Engineer: A phenylalanine sits among charged residues at this site on a Pseudomonas thioesterase, our target. Its sequence is: MSNKVERPSRDEFRRFNRMPTRWGDHDSYGHVNNVVYYSYCESAITAFLVEQGTLDIASSPVIGLIVNSSCTYFAPICFPDQVTVGMRISHLGNSSARYELALFRNDEHEAAAAAHIVYVYVDRASNTSLPIPQTVRTALASITD

The binder is an antibody Fv that starts as: VH: QVQLQESGPGLVKPSETLSLTCTVSGFPVSKNFWHWVRQAPGKGLEWLGVINPQETITYNTPFTSRLTISVDTSKNQFSLKLSSVTAADTAVYYCARLGRRYFDHWGQGTLVTVSS VL: EIVLTQSPDFQSVTPKEKVTITCRASQSIDKYLHWYQQKPDQSPKLLIKHASTLQSGIPSRFSGSGSGTDFTLTINSLEAEDAATYYCQQYKTLRMTFGQGTKLEIK

The two are predicted to dock like this:
């Protein structure tokens, strides 16, 4: 039985955000630093939530916290590649949501990296879990399978 | 089950615009990548382009100036317009869905003849 | 643009023969190549995905191999129903391309 994670392709995702690479993002191995991959993912999620009009939720007493994340690397990303972040929701629970993300170089069909990020919505003061606010839930549902 | 069906005029005059529509049933056109492929008589398959409503359209390079692909989500359709046609554009035109790295659903194809 | 060149363009074949069709890419496409079969007046049908994986429902006499730039489709014991045109197709990029096709006819 194979233990290999299958590379995702563009047709598996529902929302896309584009961003350029920067020369300063490179590490000593000649490609974009792995930490920057998470930055691309977080930027894409934030851009999506802003476009859906849910940014004001971040100042509310209910906030989303990242409780888990991972990234699997299949191929290097290098300047001057253009990065496209594909995203979808694979699990939309009462208080939690799991983003599936992929990083695509230029016009390539197969991802250079795949990631997931899990958010749990909580009361800001107590850190106890709460239902996802309805405006956020509606936005997340629009990119859920 | 997903089904694709091409429709449009079978005869187009030179220098005019070829216009085709692919009607999709069984899957929302807004949730996938949709392609046009053509095949001139006796020739091989030629990819024309792809559209996703939420990402930029990509055309095969020779067609960039003449080809428009569009989506109508209310009718669950996507369309092709090819301007300034010549006899070289005579072909069977297929619409297709890309699923999981390969074209998993094709229309049955429609012949468009460019002739005076 | 990634150009796929098939060989041969045409082959007249005898039933039960082993037939080999090749596809060469103008640059490395790793294993991102599919093989399709097209019979007259029909839409293309997927045979082999990802260079070597047989599609469900396709007879085991078909096989694929290769990586990088050189790929092969093999029909181990040809049957009369295998008379068709065969296309390779790369899917490494969104700008997909097909080989020019290989037509097999039965003698």
């Amino acid at each position: 039985m194979s233990n290999k994670v299958e590379r995702p392709s563009r047709d598996e995702f529902r929302r896309f955000n584009r961003m350029p690479t920067r020369w300063g993002d490179h590490d000593s191995y000649g490609h974009v630093n792995n930490v920057v991959y998470y930055s691309y993912c977080e930027s894409a999620i934030t851009a999506f939530l802003v476009e859906q009009g849910t940014l004001d939720i971040a100042s509310s007493p209910v906030i989303g916290l990242i409780v888990n994340s991972s990234c699997t690397y299949f191929a290097p990303i290098c300047f001057p590649d253009q990065v496209t972040v594909g995203m979808r929701i694979s699990h939309l629970g009462n208080s939690s949501a799991r983003y599936e993300l992929a990083l695509f170089r230029n016009d390539e069909h197969e991802a250079a990296a795949a990631a997931h990020i899990v958010y749990v919505y909580v009361d800001r003061a107590s850190n106890t879990s709460l239902p996802i606010p309805q405006t956020v839930r509606t936005a997340l549902a629009s990119i859920t399978d | 089950q997903v089904q694709l069906q091409e429709s449009g005029p079978g005869l187009v005059k030179p220098s005019e615009t070829l216009s085709l529509t692919c009607t999709v049933s069984g899957f929302p056109v807004s949730k996938n990548f949709w392609h046009w492929v053509r095949q001139a008589p006796g020739k091989g398959l030629e990819w024309l382009g792809v559209i996703n409503p939420q990402e930029t359209i990509t055309y095969n390079t020779p067609f960039t100036s003449r080809l428009t692909i569009s989506v109508d989500t209310s009718k669950n359709q996507f369309s092709l317009k090819l301007s300034s046609v010549t006899a070289a554009d005579t072909a069977v035109y297929y619409c297709a869905r890309l699923g999981r790295r390969y074209f998993d659903h094709w229309g049955q194809g429609t012949l468009v003849t460019v002739s005076s | 643009e990634i150009v796929l060149t098939q060989s041969p363009d045409f082959q007249s074949v005898t039933p039960k023969e082993k037939v080999t069709i090749t596809c060469r890419a103008s640059q490395s496409i790793d294993k991102y190549l599919h093989w399709y079969q097209q019979k007259p007046d029909q839409s293309p049908k997927l045979l082999i995905k990802h260079a070597s994986t047989l599609q469900s429902g396709i007879p085991s006499r078909f096989s694929g191999s290769g990586s990088g730039t050189d790929f092969t489709l093999t029909i181990n014991s040809l049957e009369a129903e295998d008379a068709a045109t065969y296309y390779c197709q790369q899917y490494k990029t969104l700008r997909m391309t097909f080989g020019q096709g290989t037509k097999l006819e039965i003698k």

Analyst: Every structure and outcome here is computed, not measured. Numbering is sequential along each chain. Antibody residues are marked heavy or light, and the rest are the target's.

Engineer: What does heavy leucine 98 to threonine do?

Analyst: It underperforms the start in silico. Heavy Leu98, in CDR-H3, rests against His109. The variant has no reliable pose, so losing that packing is only a possible cause.

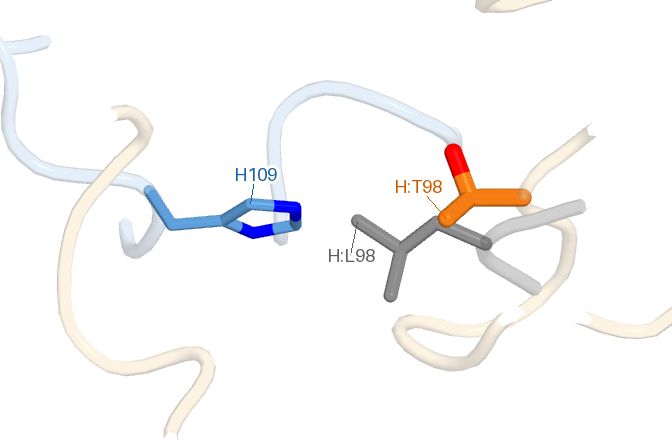
Heavy leucine 98 to threonine beside His109, with the old side chain gray, the new orange and target residues blue. Only one of the repeated predictions is pictured each time, with dashes for its possible hydrogen bonds; only those that persist from model to model count as bonds in the text.

Engineer: And heavy leucine 98 to glycine with light tyrosine 91 to lysine?

Analyst: The pair is expected to hurt, so the start remains the working design. Glycine removes the side chain lying against His109, which light Tyr91 only grazes. Without a dependable pose, the cause stays open.

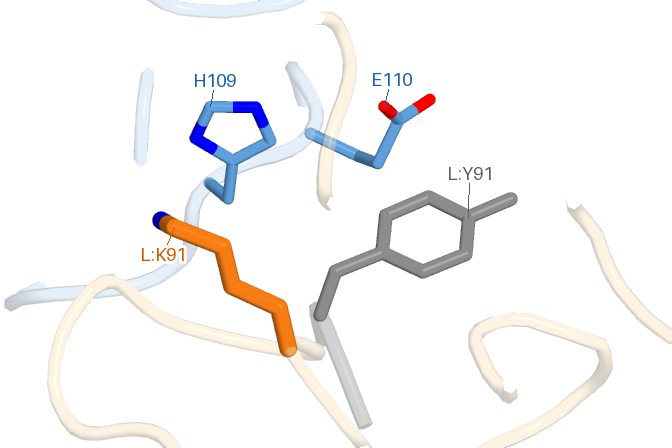
Light tyrosine 91 to lysine near His109 and Glu110, overlaid on the earlier design's pose.

Engineer: What about heavy threonine 56 to glutamate?

Analyst: It outperforms the start by far in silico and becomes the working design. This CDR-H2 position trades a hydrogen bond to Arg18 for a salt bridge, plausibly a better match for that positive charge. Heavy Lys31 also gains a hydrogen bond to the Thr144 backbone, and heavy Pro53 settles against Arg14.

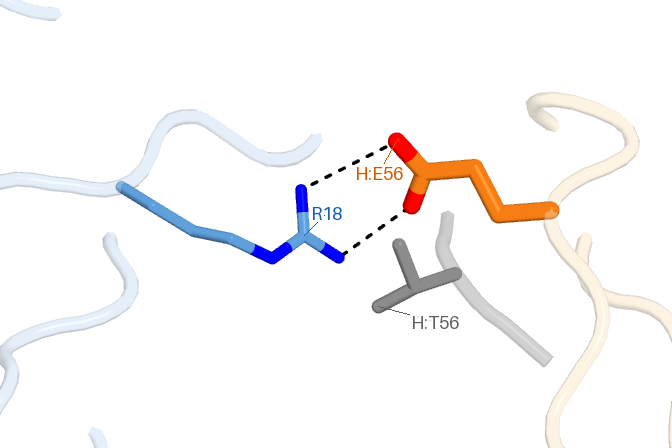
Heavy threonine 56 to glutamate beside Arg18.

Engineer: Heavy arginine 100 to lysine, light leucine 94 to threonine and light methionine 96 to phenylalanine?

Analyst: Together they are expected to help, and all three carry forward. Their contacts persist: heavy Lys100 brushes Asp11, light Thr94 meets Arg10 and keeps the backbone bond with Asp107, and light Phe96 lies against His109. Elsewhere, heavy Arg101 gains a backbone bond to Asp11 and light Tyr91 reaches Glu110, while heavy Leu98 leaves His109. No single mutation can take the credit.

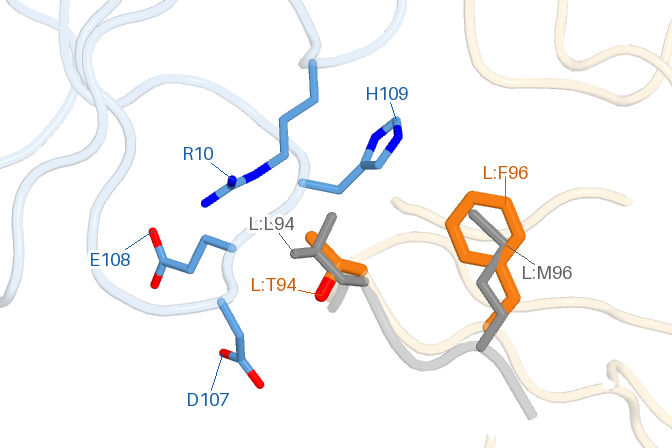
Light leucine 94 to threonine and light methionine 96 to phenylalanine, with Arg10, Asp107 and His109.

Engineer: How does heavy phenylalanine 33 to lysine fare?

Analyst: It underperforms badly in silico. The CDR-H1 ring nestles against Arg10, Asp11 and Phe16. Lysine bonds to the Arg10 backbone but gives up Phe16, and heavy Pro53 and heavy Gln54 lose contacts along the target's strand. A flexible cation probably suits this arginine-flanked spot less than a ring does.

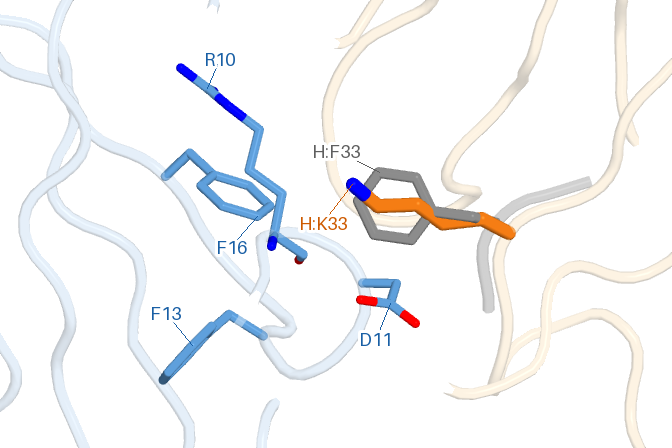
Heavy phenylalanine 33 to lysine among Arg10, Asp11, Phe13 and Phe16.

Engineer: Heavy glutamine 54 to aspartate with light threonine 93 to tyrosine?

Analyst: That is expected to hurt greatly. Heavy Asp54 adds a salt bridge to Arg15 and keeps the hydrogen bond to the Phe16 backbone, but stops packing against Phe16. Light Tyr93 touches Glu108 as well as Asp107. These contacts don't readily explain so large a drop.

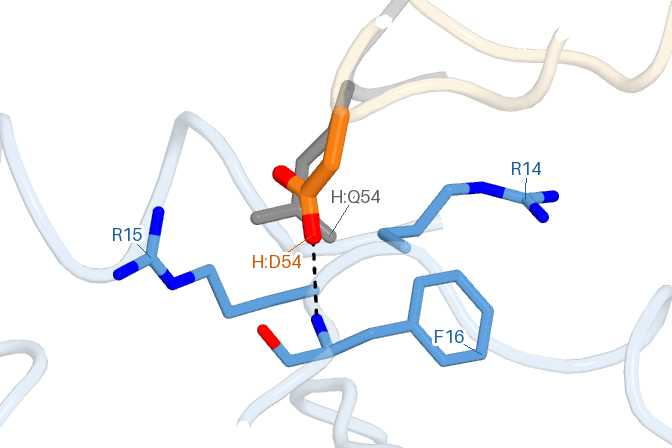
Heavy glutamine 54 to aspartate beside Arg14, Arg15 and Phe16.

Engineer: Take heavy phenylalanine 33 to tyrosine with heavy arginine 101 to histidine.

Analyst: In silico, this variant underperforms by a wide margin. Heavy Tyr33 preserves the ring's packing and bonds to the Arg10 backbone. Heavy His101 replaces salt bridges to Glu12 and Glu110 with hydrogen bonds and loses the Arg7 backbone. Lost charge pairing may contribute, but neither mutation is isolated.

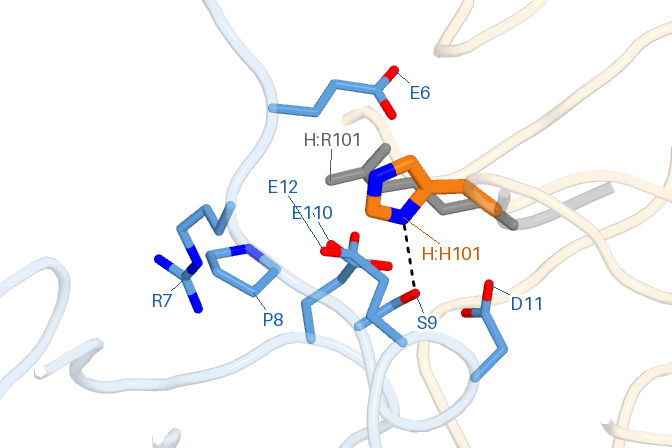
Heavy arginine 101 to histidine, with Arg7, Ser9, Glu12 and Glu110.

Engineer: What of heavy lysine 31 to leucine, heavy glutamine 54 to serine and heavy lysine 100 to arginine?

Analyst: The combination is expected to hurt. Heavy Leu31 has no amine to bond to the Thr144 backbone, and the shorter heavy Ser54 loses Arg15. Light Tyr32 and light Tyr91 also release Arg7 and Glu110, respectively. These losses may outweigh the backbone bond heavy Arg100 gains to Asp11.

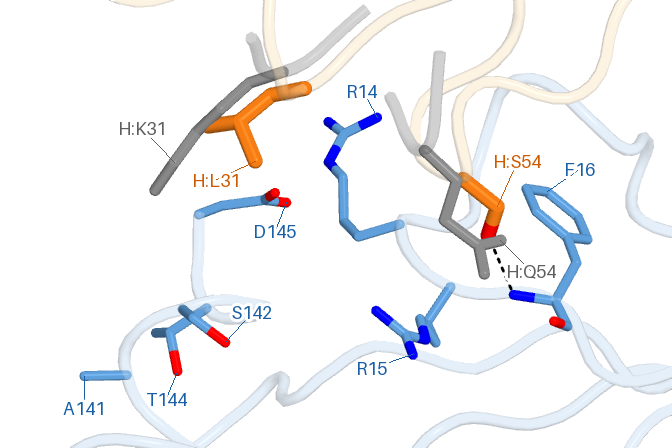
Heavy lysine 31 to leucine and heavy glutamine 54 to serine, with Arg14, Arg15, Phe16 and Thr144.

Engineer: Heavy phenylalanine 33 to histidine with heavy glutamine 54 to asparagine?

Analyst: They come out about level in silico and aren't kept. Heavy His33 still presents a ring to Asp11 and Phe16, and bonds to the backbones of Arg10 and Phe13. Heavy Asn54 holds Phe16 but loses Arg15. Gains and losses may cancel.

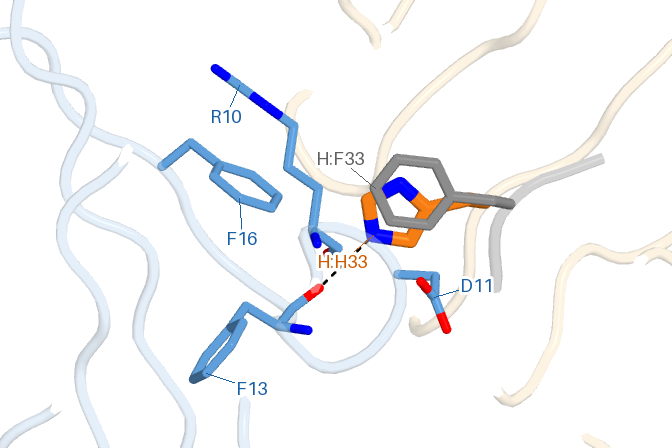
Heavy phenylalanine 33 to histidine among Arg10, Asp11, Phe13 and Phe16.

Engineer: And light tyrosine 32 to glutamate?

Analyst: Little change is expected, so tyrosine stays. This CDR-L1 position still touches Glu110 but loses its hydrogen bond to Arg7, suggesting that bond is dispensable.

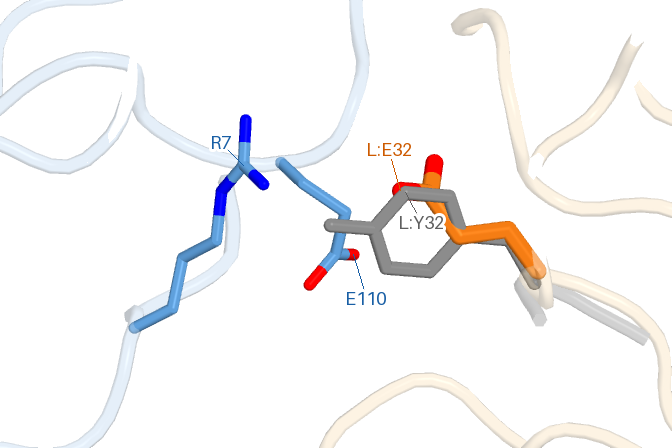
Light tyrosine 32 to glutamate near Arg7 and Glu110.

Engineer: How about heavy leucine 98 to phenylalanine with heavy arginine 101 to leucine?

Analyst: The pair underperforms severely in silico. Heavy Phe98 adds His109 to the existing Asp11 contact, while heavy Leu101 loses both salt bridges and retains only its backbone bond to Asp11. Hydrophobic bulk may be unwelcome in this acidic patch.

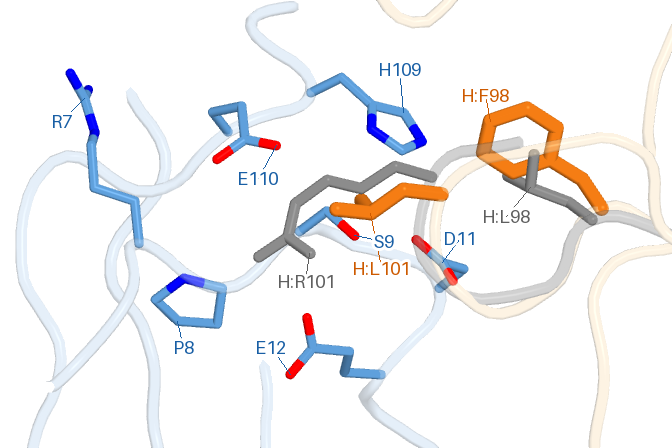
Heavy leucine 98 to phenylalanine and heavy arginine 101 to leucine, with Asp11, Glu12, His109 and Glu110.

Engineer: How about heavy leucine 98 to threonine with heavy arginine 101 to glycine?

Analyst: This variant outperforms the working design in silico and replaces it. Heavy Thr98 hydrogen-bonds to Asp11, where leucine only packed. Heavy Gly101 keeps just the backbone bond to Asp11, but heavy Lys100 takes over the Glu12 salt bridge, and heavy Lys31 reaches the Ala141 backbone. Since the threonine alone underperforms in the starting design, context seems to matter, perhaps because glycine lets the loop adjust.

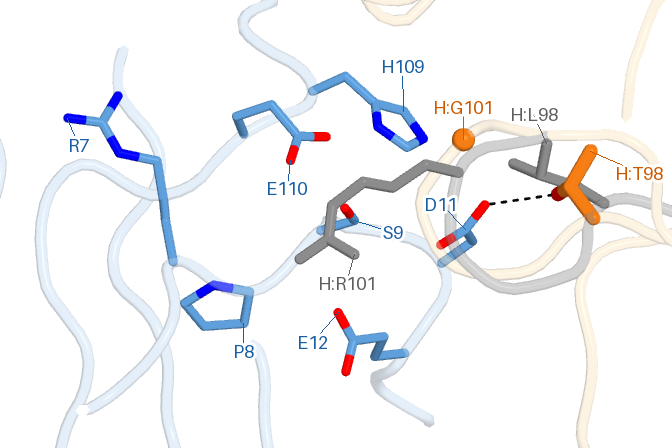
Heavy leucine 98 to threonine and heavy arginine 101 to glycine, with Asp11, Glu12, His109 and Glu110.

Engineer: Heavy proline 53 to valine, heavy glycine 101 to isoleucine and light tyrosine 91 to phenylalanine?

Analyst: They are expected to hurt a great deal. The original residues contact Arg14, Asp11 and Glu110, respectively, but the variant can't be placed reliably, so there are no new contacts to explain it.

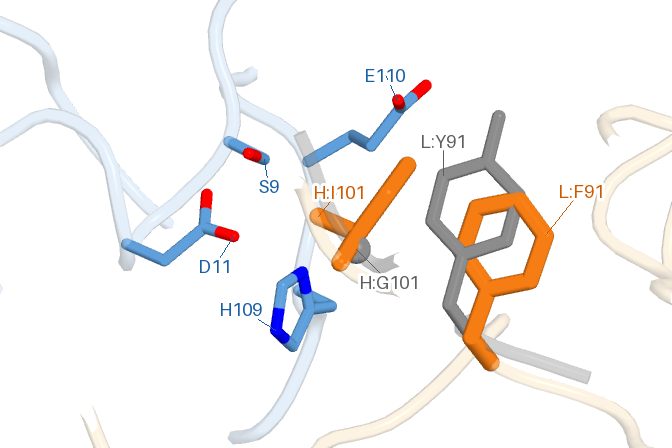
Heavy glycine 101 to isoleucine and light tyrosine 91 to phenylalanine, with Ser9, Asp11, His109 and Glu110.

Engineer: What does light threonine 93 to serine do?

Analyst: It roughly ties in silico and isn't adopted. Without the methyl group, this CDR-L3 residue only skims Asp107, while light Thr94 gains a possibly compensating hydrogen bond to the Asp107 backbone.

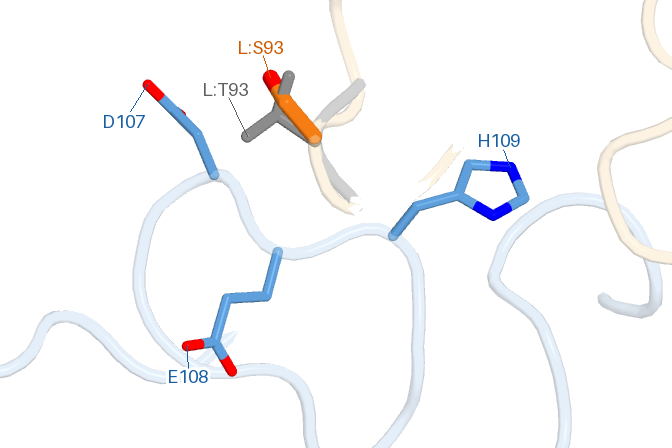
Light threonine 93 to serine beside Asp107, Glu108 and His109.

Engineer: And light tyrosine 91 to tryptophan?

Analyst: It underperforms in silico. The larger ring meets Asp11 and His109 instead of Glu110. Heavy Lys100 loses its Glu12 salt bridge, light Tyr32 loses Arg7 and light Thr94 loses Arg10, suggesting that the bulk disturbs its neighbours.

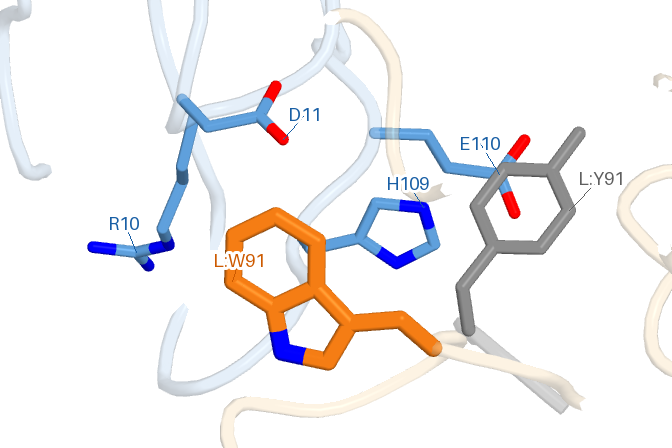
Light tyrosine 91 to tryptophan among Arg10, Asp11, His109 and Glu110.

Engineer: Which design is best overall?

Analyst: The one carrying heavy Glu56, Thr98, Lys100 and Gly101 with light Thr94 and Phe96. It far outperforms the start in silico, with a confidently predicted interface: VH: QVQLQESGPGLVKPSETLSLTCTVSGFPVSKNFWHWVRQAPGKGLEWLGVINPQEEITYNTPFTSRLTISVDTSKNQFSLKLSSVTAADTAVYYCARTGKGYFDHWGQGTLVTVSS VL: EIVLTQSPDFQSVTPKEKVTITCRASQSIDKYLHWYQQKPDQSPKLLIKHASTLQSGIPSRFSGSGSGTDFTLTINSLEAEDAATYYCQQYKTTRFTFGQGTKLEIK

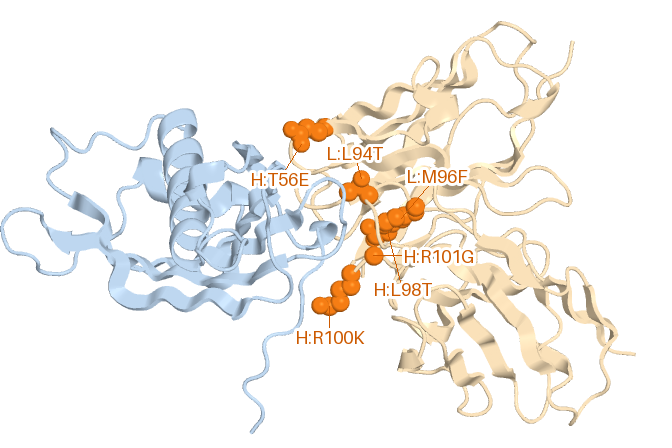
The final complex, with the target pale blue, the binder pale orange and side chains that differ from the start as orange spheres.

Engineer: So what does this target want from a binder?

Analyst: The predictions most clearly favor glutamate at heavy 56, facing Arg18, and a ring at heavy 33, against Phe16. Heavy Lys31, Pro53 and Gln54 line the strand from Arg14 to Phe16. At Asp11 and Glu12, the favored combination is a small hydrogen-bond donor at heavy 98, a cation at heavy 100 and glycine at heavy 101. Light Lys92 and Thr94 pair with the backbone of His109 and Asp107, while light Phe96 covers His109.

The predictions disfavor lysine at heavy 33 and tryptophan at light 91. They also caution against aspartate at heavy 54 and histidine or bulky hydrophobic residues at heavy 101, though those appear only alongside other mutations.